# Changing a helical minibinder against a DUF402 protein

The target was a DUF402 domain-containing protein from Ferroacidibacillus organovorans, possibly a single domain of the full protein.

Target sequence: MPEGRVYAERCKMDGWLRAATDEPDGSWQLVSRKFDGAVHRIWSHALPSLWQGAARDAPDYVFLIPAQTRVVERNGESWVRPYPVLACFECRSLVQSMVLLQPEGPQFYCNAYTDLRVDDEHKTISFVDMDLDVFVDREGKIELLDRGEFALHARRHSYPIELCRQIEIDIKKTIKDVKQRRGAFSLLT

Starting binder, 65 residues: MDRRRREDPFREAIREALRLADRLSGDAGRFFRIALDALSRAGYSEYQNRVLERIARLIRRRVRR

Structure prediction before any mutation:
């Protein structure tokens, strides 16, 4: 039996998310928050995948973030990238993957997260960034990032022990999936 | 040349790549189709066409002759 199971749930958008989702073309927004609830980053344009619910073992939610999508940081700075990104959220994992679709081959930023919320009425996906990242380069080489930040924030914000334990388990699973070319990592050579 | 004129060949190339990806099973088949669907929905750009060319090449490598 899995320990520390974290629920993925559909939730209503809060007031600030509703204001941010008024996109002219009806596209979704993807929002990351920190554990204290404050906005961390907003991807201003995301398109849901048409096959999200078609396969039992596929990610529950996959969004396309098109090339040149504006990304807004909490400090108000913004940026764009020339490549599209797949934002993948697997049903039974506390690690989500950003797949950078580049002409040279894909790269991956995999973020520990919790509290995935999907608001279909306001076209918003939100999640809480839990500090830990795994970077995977085009050759499949793995780098674990921000362990110190995770430890500091876990103490400072009193992260639930079971949540931290499950994140560690799911990070190890993600590393194994990279080595085995499972899931989105099947796009690796 | 007009971007709209390039959109038809771009979509056609995506359809061809999708037919090849349908020969793949498991995660590879799923994620190549996901990537192709995402490119189709985003539409043509020169950069996205180069991404499509990379993806199609990866699919062909996996399909085996």
């Amino acid at each position: 039996m899995p320990e520390g199971r974290v629920y993925a749930e559909r939730c209503k958008m809060d007031g600030w998310l509703r204001a941010a989702t008024d996109e002219p073309d009806g596209s979704w927004q993807l929002v990351s928050r920190k554990f204290d609830g404050a906005v961390h980053r907003i991807w201003s344009h995301a398109l849901p995948s048409l096959w999200q619910g078609a396969a039992r073992d596929a990610p529950d939610y996959v969004f396309l973030i098109p090339a040149q999508t504006r990304v807004v940081e909490r400090n108000g700075e913004s940026w764009v990238r020339p490549y599209p990104v797949l934002a993948c959220f697997e049903c039974r994992s506390l690690v989500q993957s950003m797949v950078l679709l580049q002409p040279e081959g894909p790269q991956f930023y995999c973020n520990a997260y919790t509290d995935l919320r999907v608001d279909d009425e306001h076209k918003t996906i939100s999640f809480v960034d839990m500090d830990l990242d795994v970077f995977v380069d085009r050759e499949g080489k793995i780098e674990l990032l921000d362990r110190g930040e995770f430890a500091l924030h876990a103490r400072r914000h009193s992260y639930p022990i079971e949540l931290c334990r499950q994140i560690e388990i799911d990070i190890k699973k993600t590393i194994k999936d990279v080595k085995q070319r499972r899931g989105a990592f099947s796009l690796l050579t | 040349m007009d971007r709209r004129r390039r959109e038809d060949p771009f979509r056609e190339a995506i359809r061809e790549a999708l037919r090849l990806a349908d020969r793949l099973s498991g995660d590879a088949g799923r994620f190549f189709r996901i990537a192709l669907d995402a490119l189709s929905r985003a539409g043509y750009s020169e950069y996205q066409n180069r991404v499509l060319e990379r993806i199609a090449r990866l699919i062909r490598r996996r399909v085996r002759r």

The target site spanned strand residues such as L47, V62, L64 and L86, loops around W51, P84 and P103, and a helical turn from A184 to L187. The binder faced it with its second and third helices. All structures and changes in binding described here came from prediction, not experiment.

Each mutant was compared with the parent sequence, meaning the best design up to that point. Changed positions always belong to the binder.

## F to L at position 32, A to S at position 38, R to V at position 41

Together, these changes were expected to reduce affinity sharply. In the parent sequence, binder F32 had rested on target L187 and A38 on target L64, while R41 lay along target L47 and L50 and hydrogen-bonded to the P48 backbone. The mutant could not be placed reliably. Valine lacks arginine's reach and serine is a polar neighbor for leucine, but no single change could be blamed.

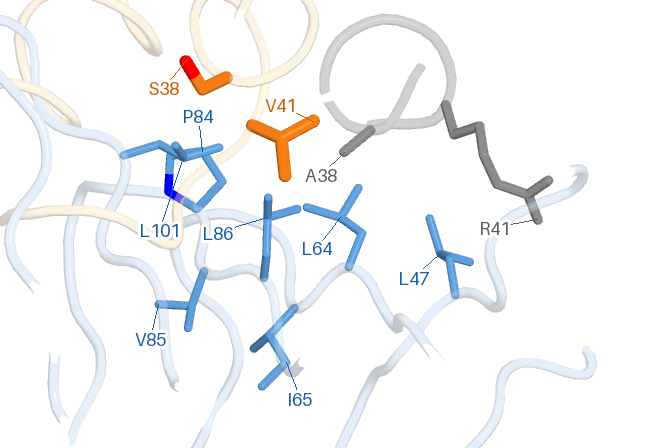
R to V at position 41 and A to S at position 38, overlaid on the parent pose near target L47, L64 and L86, with old side chains gray, new ones orange and target residues blue. These views use one predicted model apiece and draw its polar contacts as dashes; a bond that most other predictions lack is treated as absent in the text.

## L to F at position 39, R to H at position 54, L to K at position 58

This mutant underperformed in silico. Binder F39 reached target L64, P84 and L101, where leucine had only grazed P84. H54 kept arginine's contacts with target P103 and G105 and added a hydrogen bond to the P103 backbone, while K58 bonded to the target backbone from L187 to T189. Binder I34, however, lost target L86, and R62 traded its bond to target L188 for one to T189. The new contacts may have come at the cost of the existing fit.

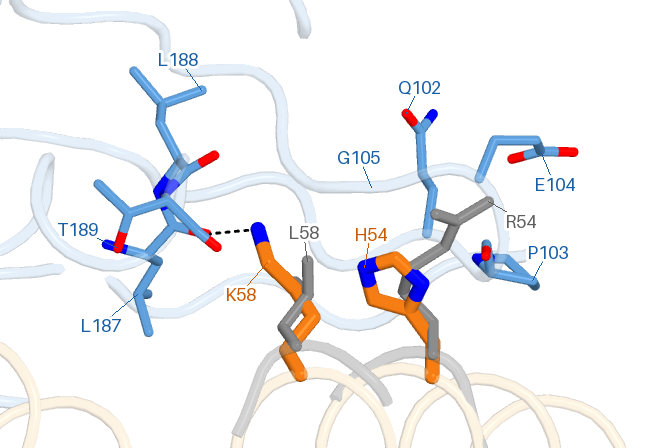
R to H at position 54 and L to K at position 58, with target P103, G105 and L187 to T189.

## F to L at position 31, R to F at position 33, A to N at position 42

The combination was computed to be strongly unfavorable, and no dependable complex emerged. Binder F31 had lain against target G183, A184 and L187, whereas R33 only brushed target W51 and A42 only brushed target L64. Removing a well-seated ring and putting an amide beside a leucine were both plausible costs.

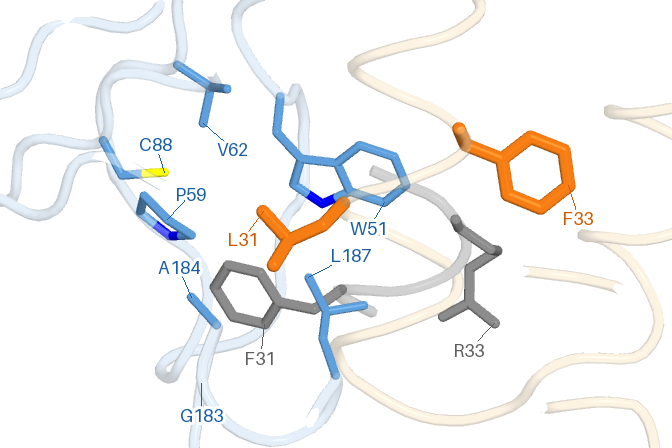
F to L at position 31 and R to F at position 33, with target W51, G183, A184 and L187.

## D to T at position 27

Threonine here was expected to reduce affinity greatly. Binder D27 had sat against target G183, hydrogen-bonding to its backbone, and had used its own backbone to bond to target S186. T27 lost these bonds and merely skimmed target A55, D57 and G183. Binder L58 gained target L187, but I34 lost L86. The hydrogen bonds probably helped hold this end of helix 2 in place.

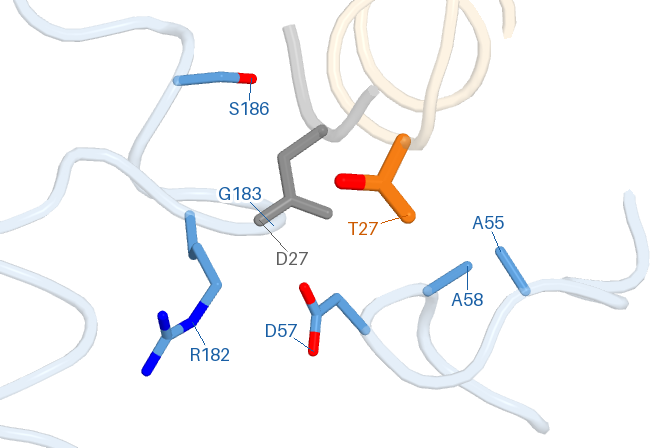
D to T at position 27, with target D57, G183 and S186.

## L to F at position 39

On its own, this change underperformed badly in silico. The ring settled on target P84 and L101, and binder L58 gained target L187, but the backbone bond from binder D27 to target S186 disappeared. The extra bulk may have shifted the helix. The earlier mutant containing F39 had suffered less, so its other changes perhaps compensated in part.

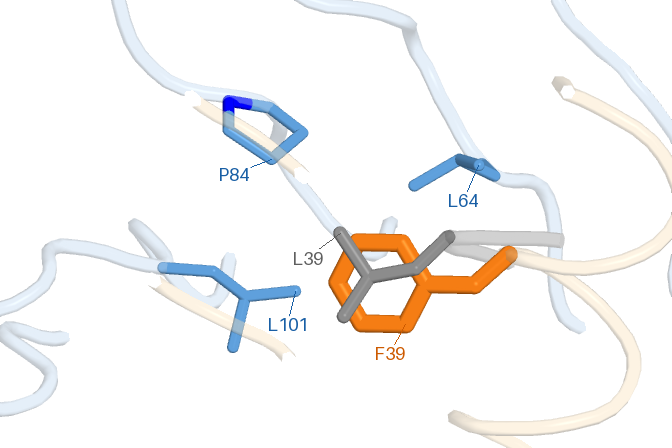
L to F at position 39, with target L64, P84 and L101.

## I to G at position 34

Glycine was computed to be highly unfavorable, leaving the binder without a well-defined position on the target. Binder I34 had nestled among target W51, V62 and L86. Removing its side chain presumably emptied that hydrophobic pocket, and glycine's flexibility may also have weakened the helix.

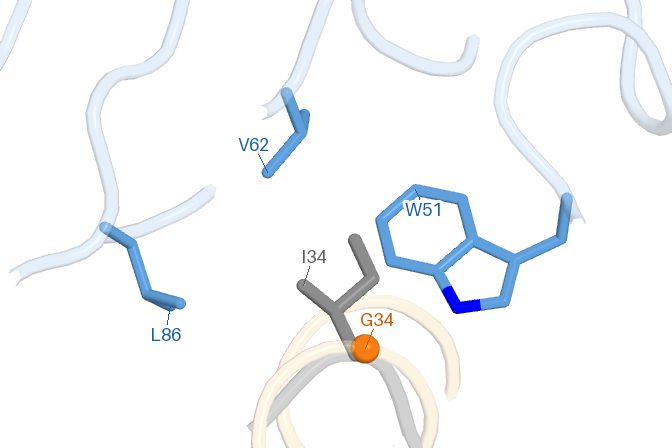
I to G at position 34, overlaid on the parent pose, with target W51, V62 and L86.

## A to L at position 42

Leucine was expected to enhance affinity. Where alanine had scarcely reached target L64, binder L42 fitted against L64, P66 and P84, and binder Y47 picked up target Q102. Leucine and proline side chains offer a nonpolar surface, which the longer residue probably covered while still suiting a helix. This mutant became the parent sequence.

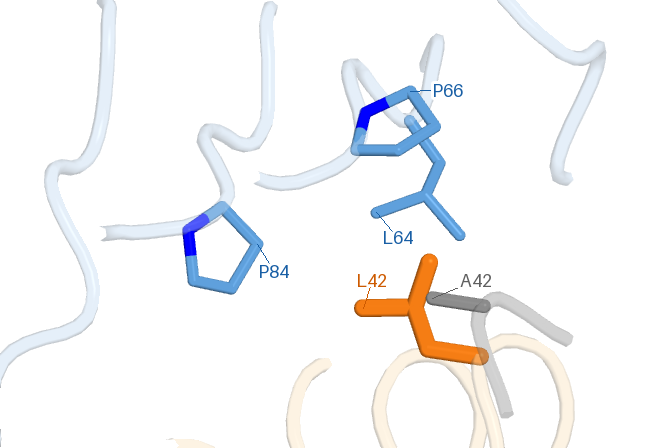
A to L at position 42, with target L64, P66 and P84.

## F to L at position 31

Made alone in the new parent sequence, this change was computed to be very unfavorable. Binder L31 still touched target G183, A184 and L187, and the only loss was between binder Y47 and target Q102, so the contacts hardly explained an effect this large. A broad, flat ring may cover the small glycine and alanine better than a branched chain can.

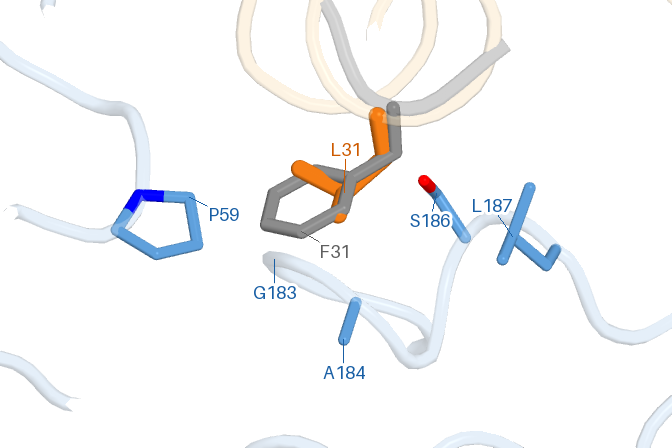
F to L at position 31, with target G183, A184 and L187.

## P to R at position 9, R to V at position 30, F to A at position 32

This mutant outperformed the parent sequence in silico and replaced it, with L42 retained. Position 9, in helix 1, made no lasting target contact with either residue. Binder V30 kept arginine's contact with target W51 and added D57 and A58, while A32 largely withdrew from target L187. Binder R54 also gained contact with target G105. Closer packing at position 30 was one possible cause, though the changes were never separated. The ring at position 32 was evidently dispensable in this setting.

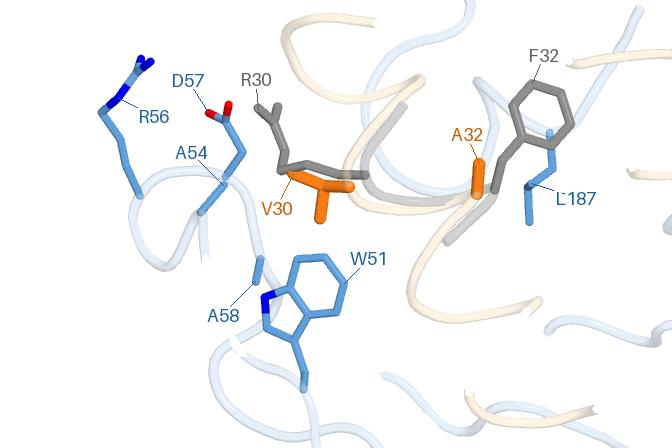
R to V at position 30 and F to A at position 32, with target W51, D57, A58 and L187.

## R to A at position 54

Alanine left the predicted affinity about the same, and the parent sequence was kept. Binder A54 still met target P103 but no longer reached G105. Arginine's length and charge apparently contributed little against this loop.

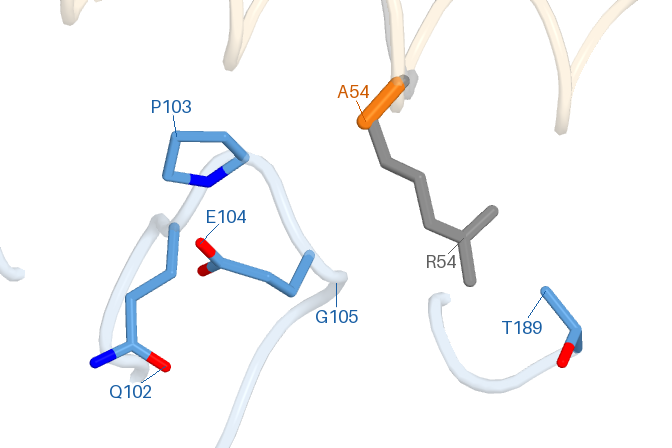
R to A at position 54, with target P103 and G105.

## A to V at position 28

Valine was computed to be neutral and was not carried forward. Alanine had only grazed target S186, whereas binder V28 pressed against it and hydrogen-bonded to it through its own backbone. A small polar serine probably offered little hydrophobic surface to bury.

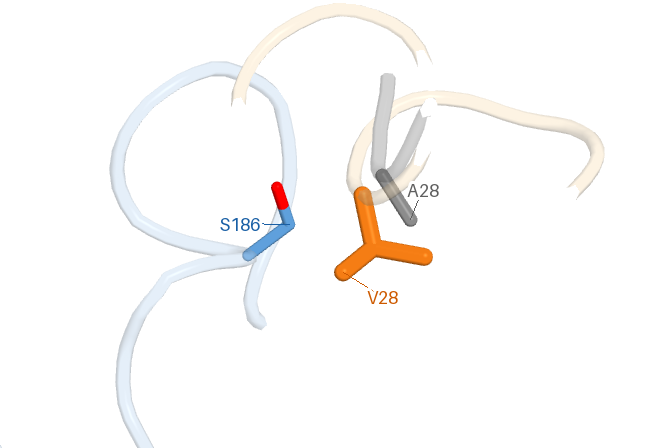
A to V at position 28, with target S186.

## D to H at position 27

Histidine performed on a par with the parent sequence in silico, so aspartate stayed. Binder D27 lay near the like-charged target D57. H27 removed that pairing, touched target D57 and R182, and preserved the hydrogen bonds to G183 and S186. Set beside the threonine result, this suggested that those bonds mattered more than the charge.

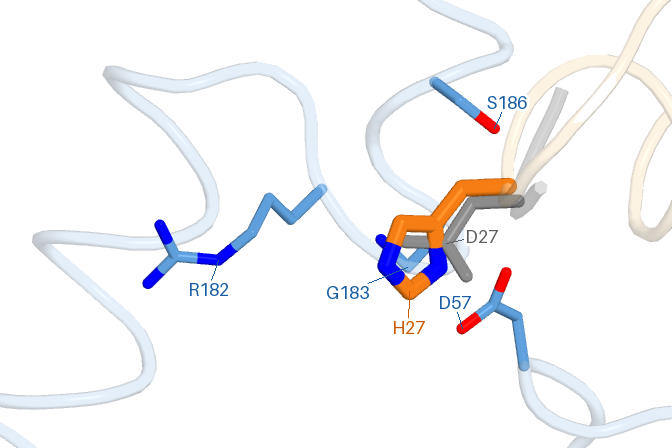
D to H at position 27, with target D57, R182, G183 and S186.

## V to F at position 30, F to W at position 31, V to I at position 51

These changes were expected to leave affinity essentially unaltered, and none was adopted. Binder F30 kept target W51 and A58 but exchanged D57 for P59, and binder D27 no longer sat close to target D57. W31 retained phenylalanine's partners and extended to target C88. I51 added target P84 to its contacts with L101 through P103. The site seemed to accommodate the added bulk without rewarding it, although opposing effects could have cancelled.

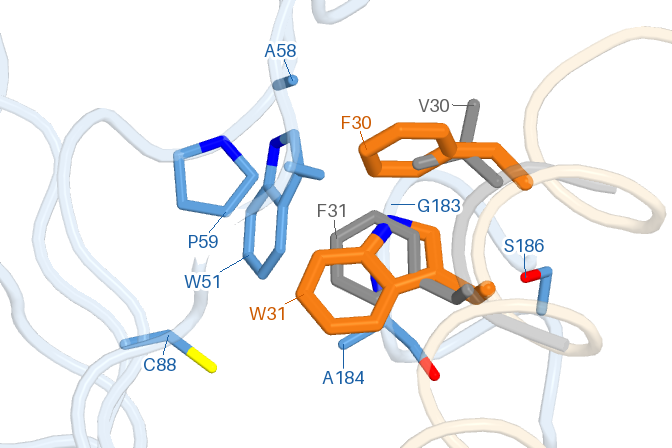
F to W at position 31 and V to F at position 30, with target W51, P59, C88 and G183.

## D to K at position 27, I to L at position 34, R to Y at position 62

The mutant was computed to be unfavorable. Binder K27 brought an opposite charge to target D57 but lost the hydrogen bonds to G183 and S186. L34 kept target W51, P59 and V62 but missed L86, and binder F31 lost target L187. Y62 preserved arginine's bonds to the target S186 and L188 backbone and also leaned on S186. The losses in helix 2 probably outweighed new contacts from binder R41 to target L50 and from R54 to target P103 and E104.

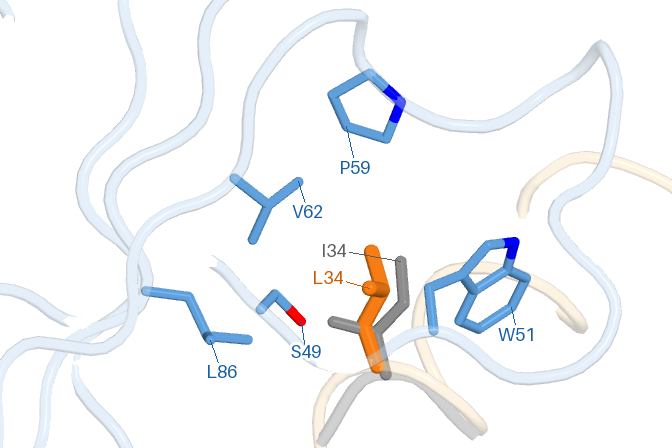
I to L at position 34, with target W51, P59, V62 and L86.

## I to M at position 34

Methionine made no appreciable difference to computed affinity, and isoleucine was retained. Binder M34 met the same target residues, W51, P59, V62 and L86, while binder R54 gained target E104. A flexible nonpolar chain apparently filled the pocket about as well.

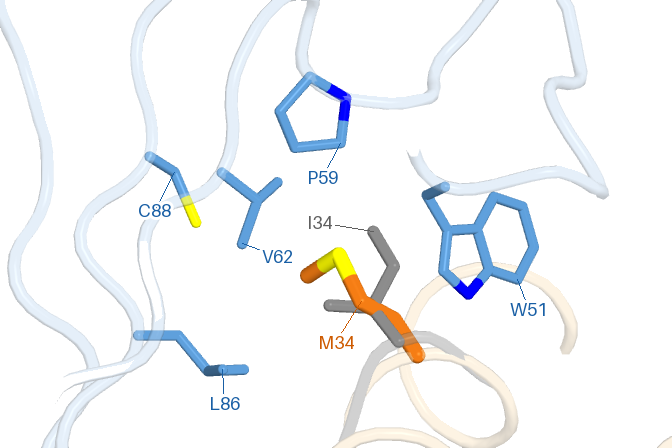
I to M at position 34, with target W51, P59, V62 and L86.

## F to W at position 31, R to Q at position 41, R to W at position 54

In silico this mutant roughly matched the parent sequence, which remained in place. Binder W31 again reached target C88. Q41 kept target L64 and the bond to the P48 backbone, gave up L47, and both touched and hydrogen-bonded to L50. W54 spread across the target loop from L101 to P106, bonding to the Q102 backbone, while binder V51 lost target P103. These rearrangements seemed to exchange one workable fit for another.

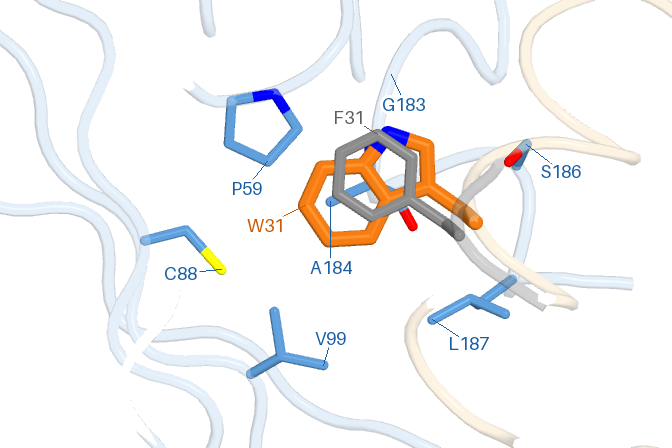
F to W at position 31, with target P59, C88, G183, A184 and L187.

## What the predictions favored at this site

The best design carried A to L at position 42, P to R at position 9, R to V at position 30 and F to A at position 32. It was expected to bind far better than the starting design, and its interface was modelled with confidence.

Final sequence: MDRRRREDRFREAIREALRLADRLSGDAGVFARIALDALSRLGYSEYQNRVLERIARLIRRRVRR

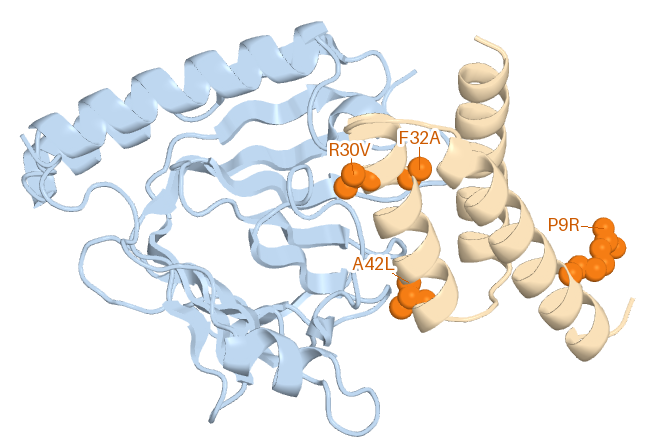
The whole final complex, with the target pale blue, the binder pale orange and side chains that differ from the start as orange spheres.

The predictions favored a hydrophobic face on binder helix 2. Position 31 needed an aromatic ring over target G183, A184 and L187, with tryptophan tolerated in combinations. Position 34 needed a nonpolar chain, isoleucine or methionine, reaching from target W51 to L86. Leucine at position 42, against target L64, P66 and P84, gave the only predicted gain traceable to one change. Valine at 30 and alanine at 32 were favored as part of a group.

Hydrogen bonds flanked this face. Aspartate or histidine at position 27 held target G183 and S186, and arginine or glutamine at 41 reached the target P48 backbone. In helix 3, Y47 and V51 covered the target loops around P84 and P103, and R62 bonded to the target S186 and L188 backbone, though none of these was tested alone. Position 54 was permissive.

The models argued against leucine at 31, glycine at 34, phenylalanine at 39, and residues at 27 that gave up its hydrogen bonds. Added contacts alone did not reliably raise predicted affinity, particularly when those of binder positions 27, 31 and 34 were disturbed.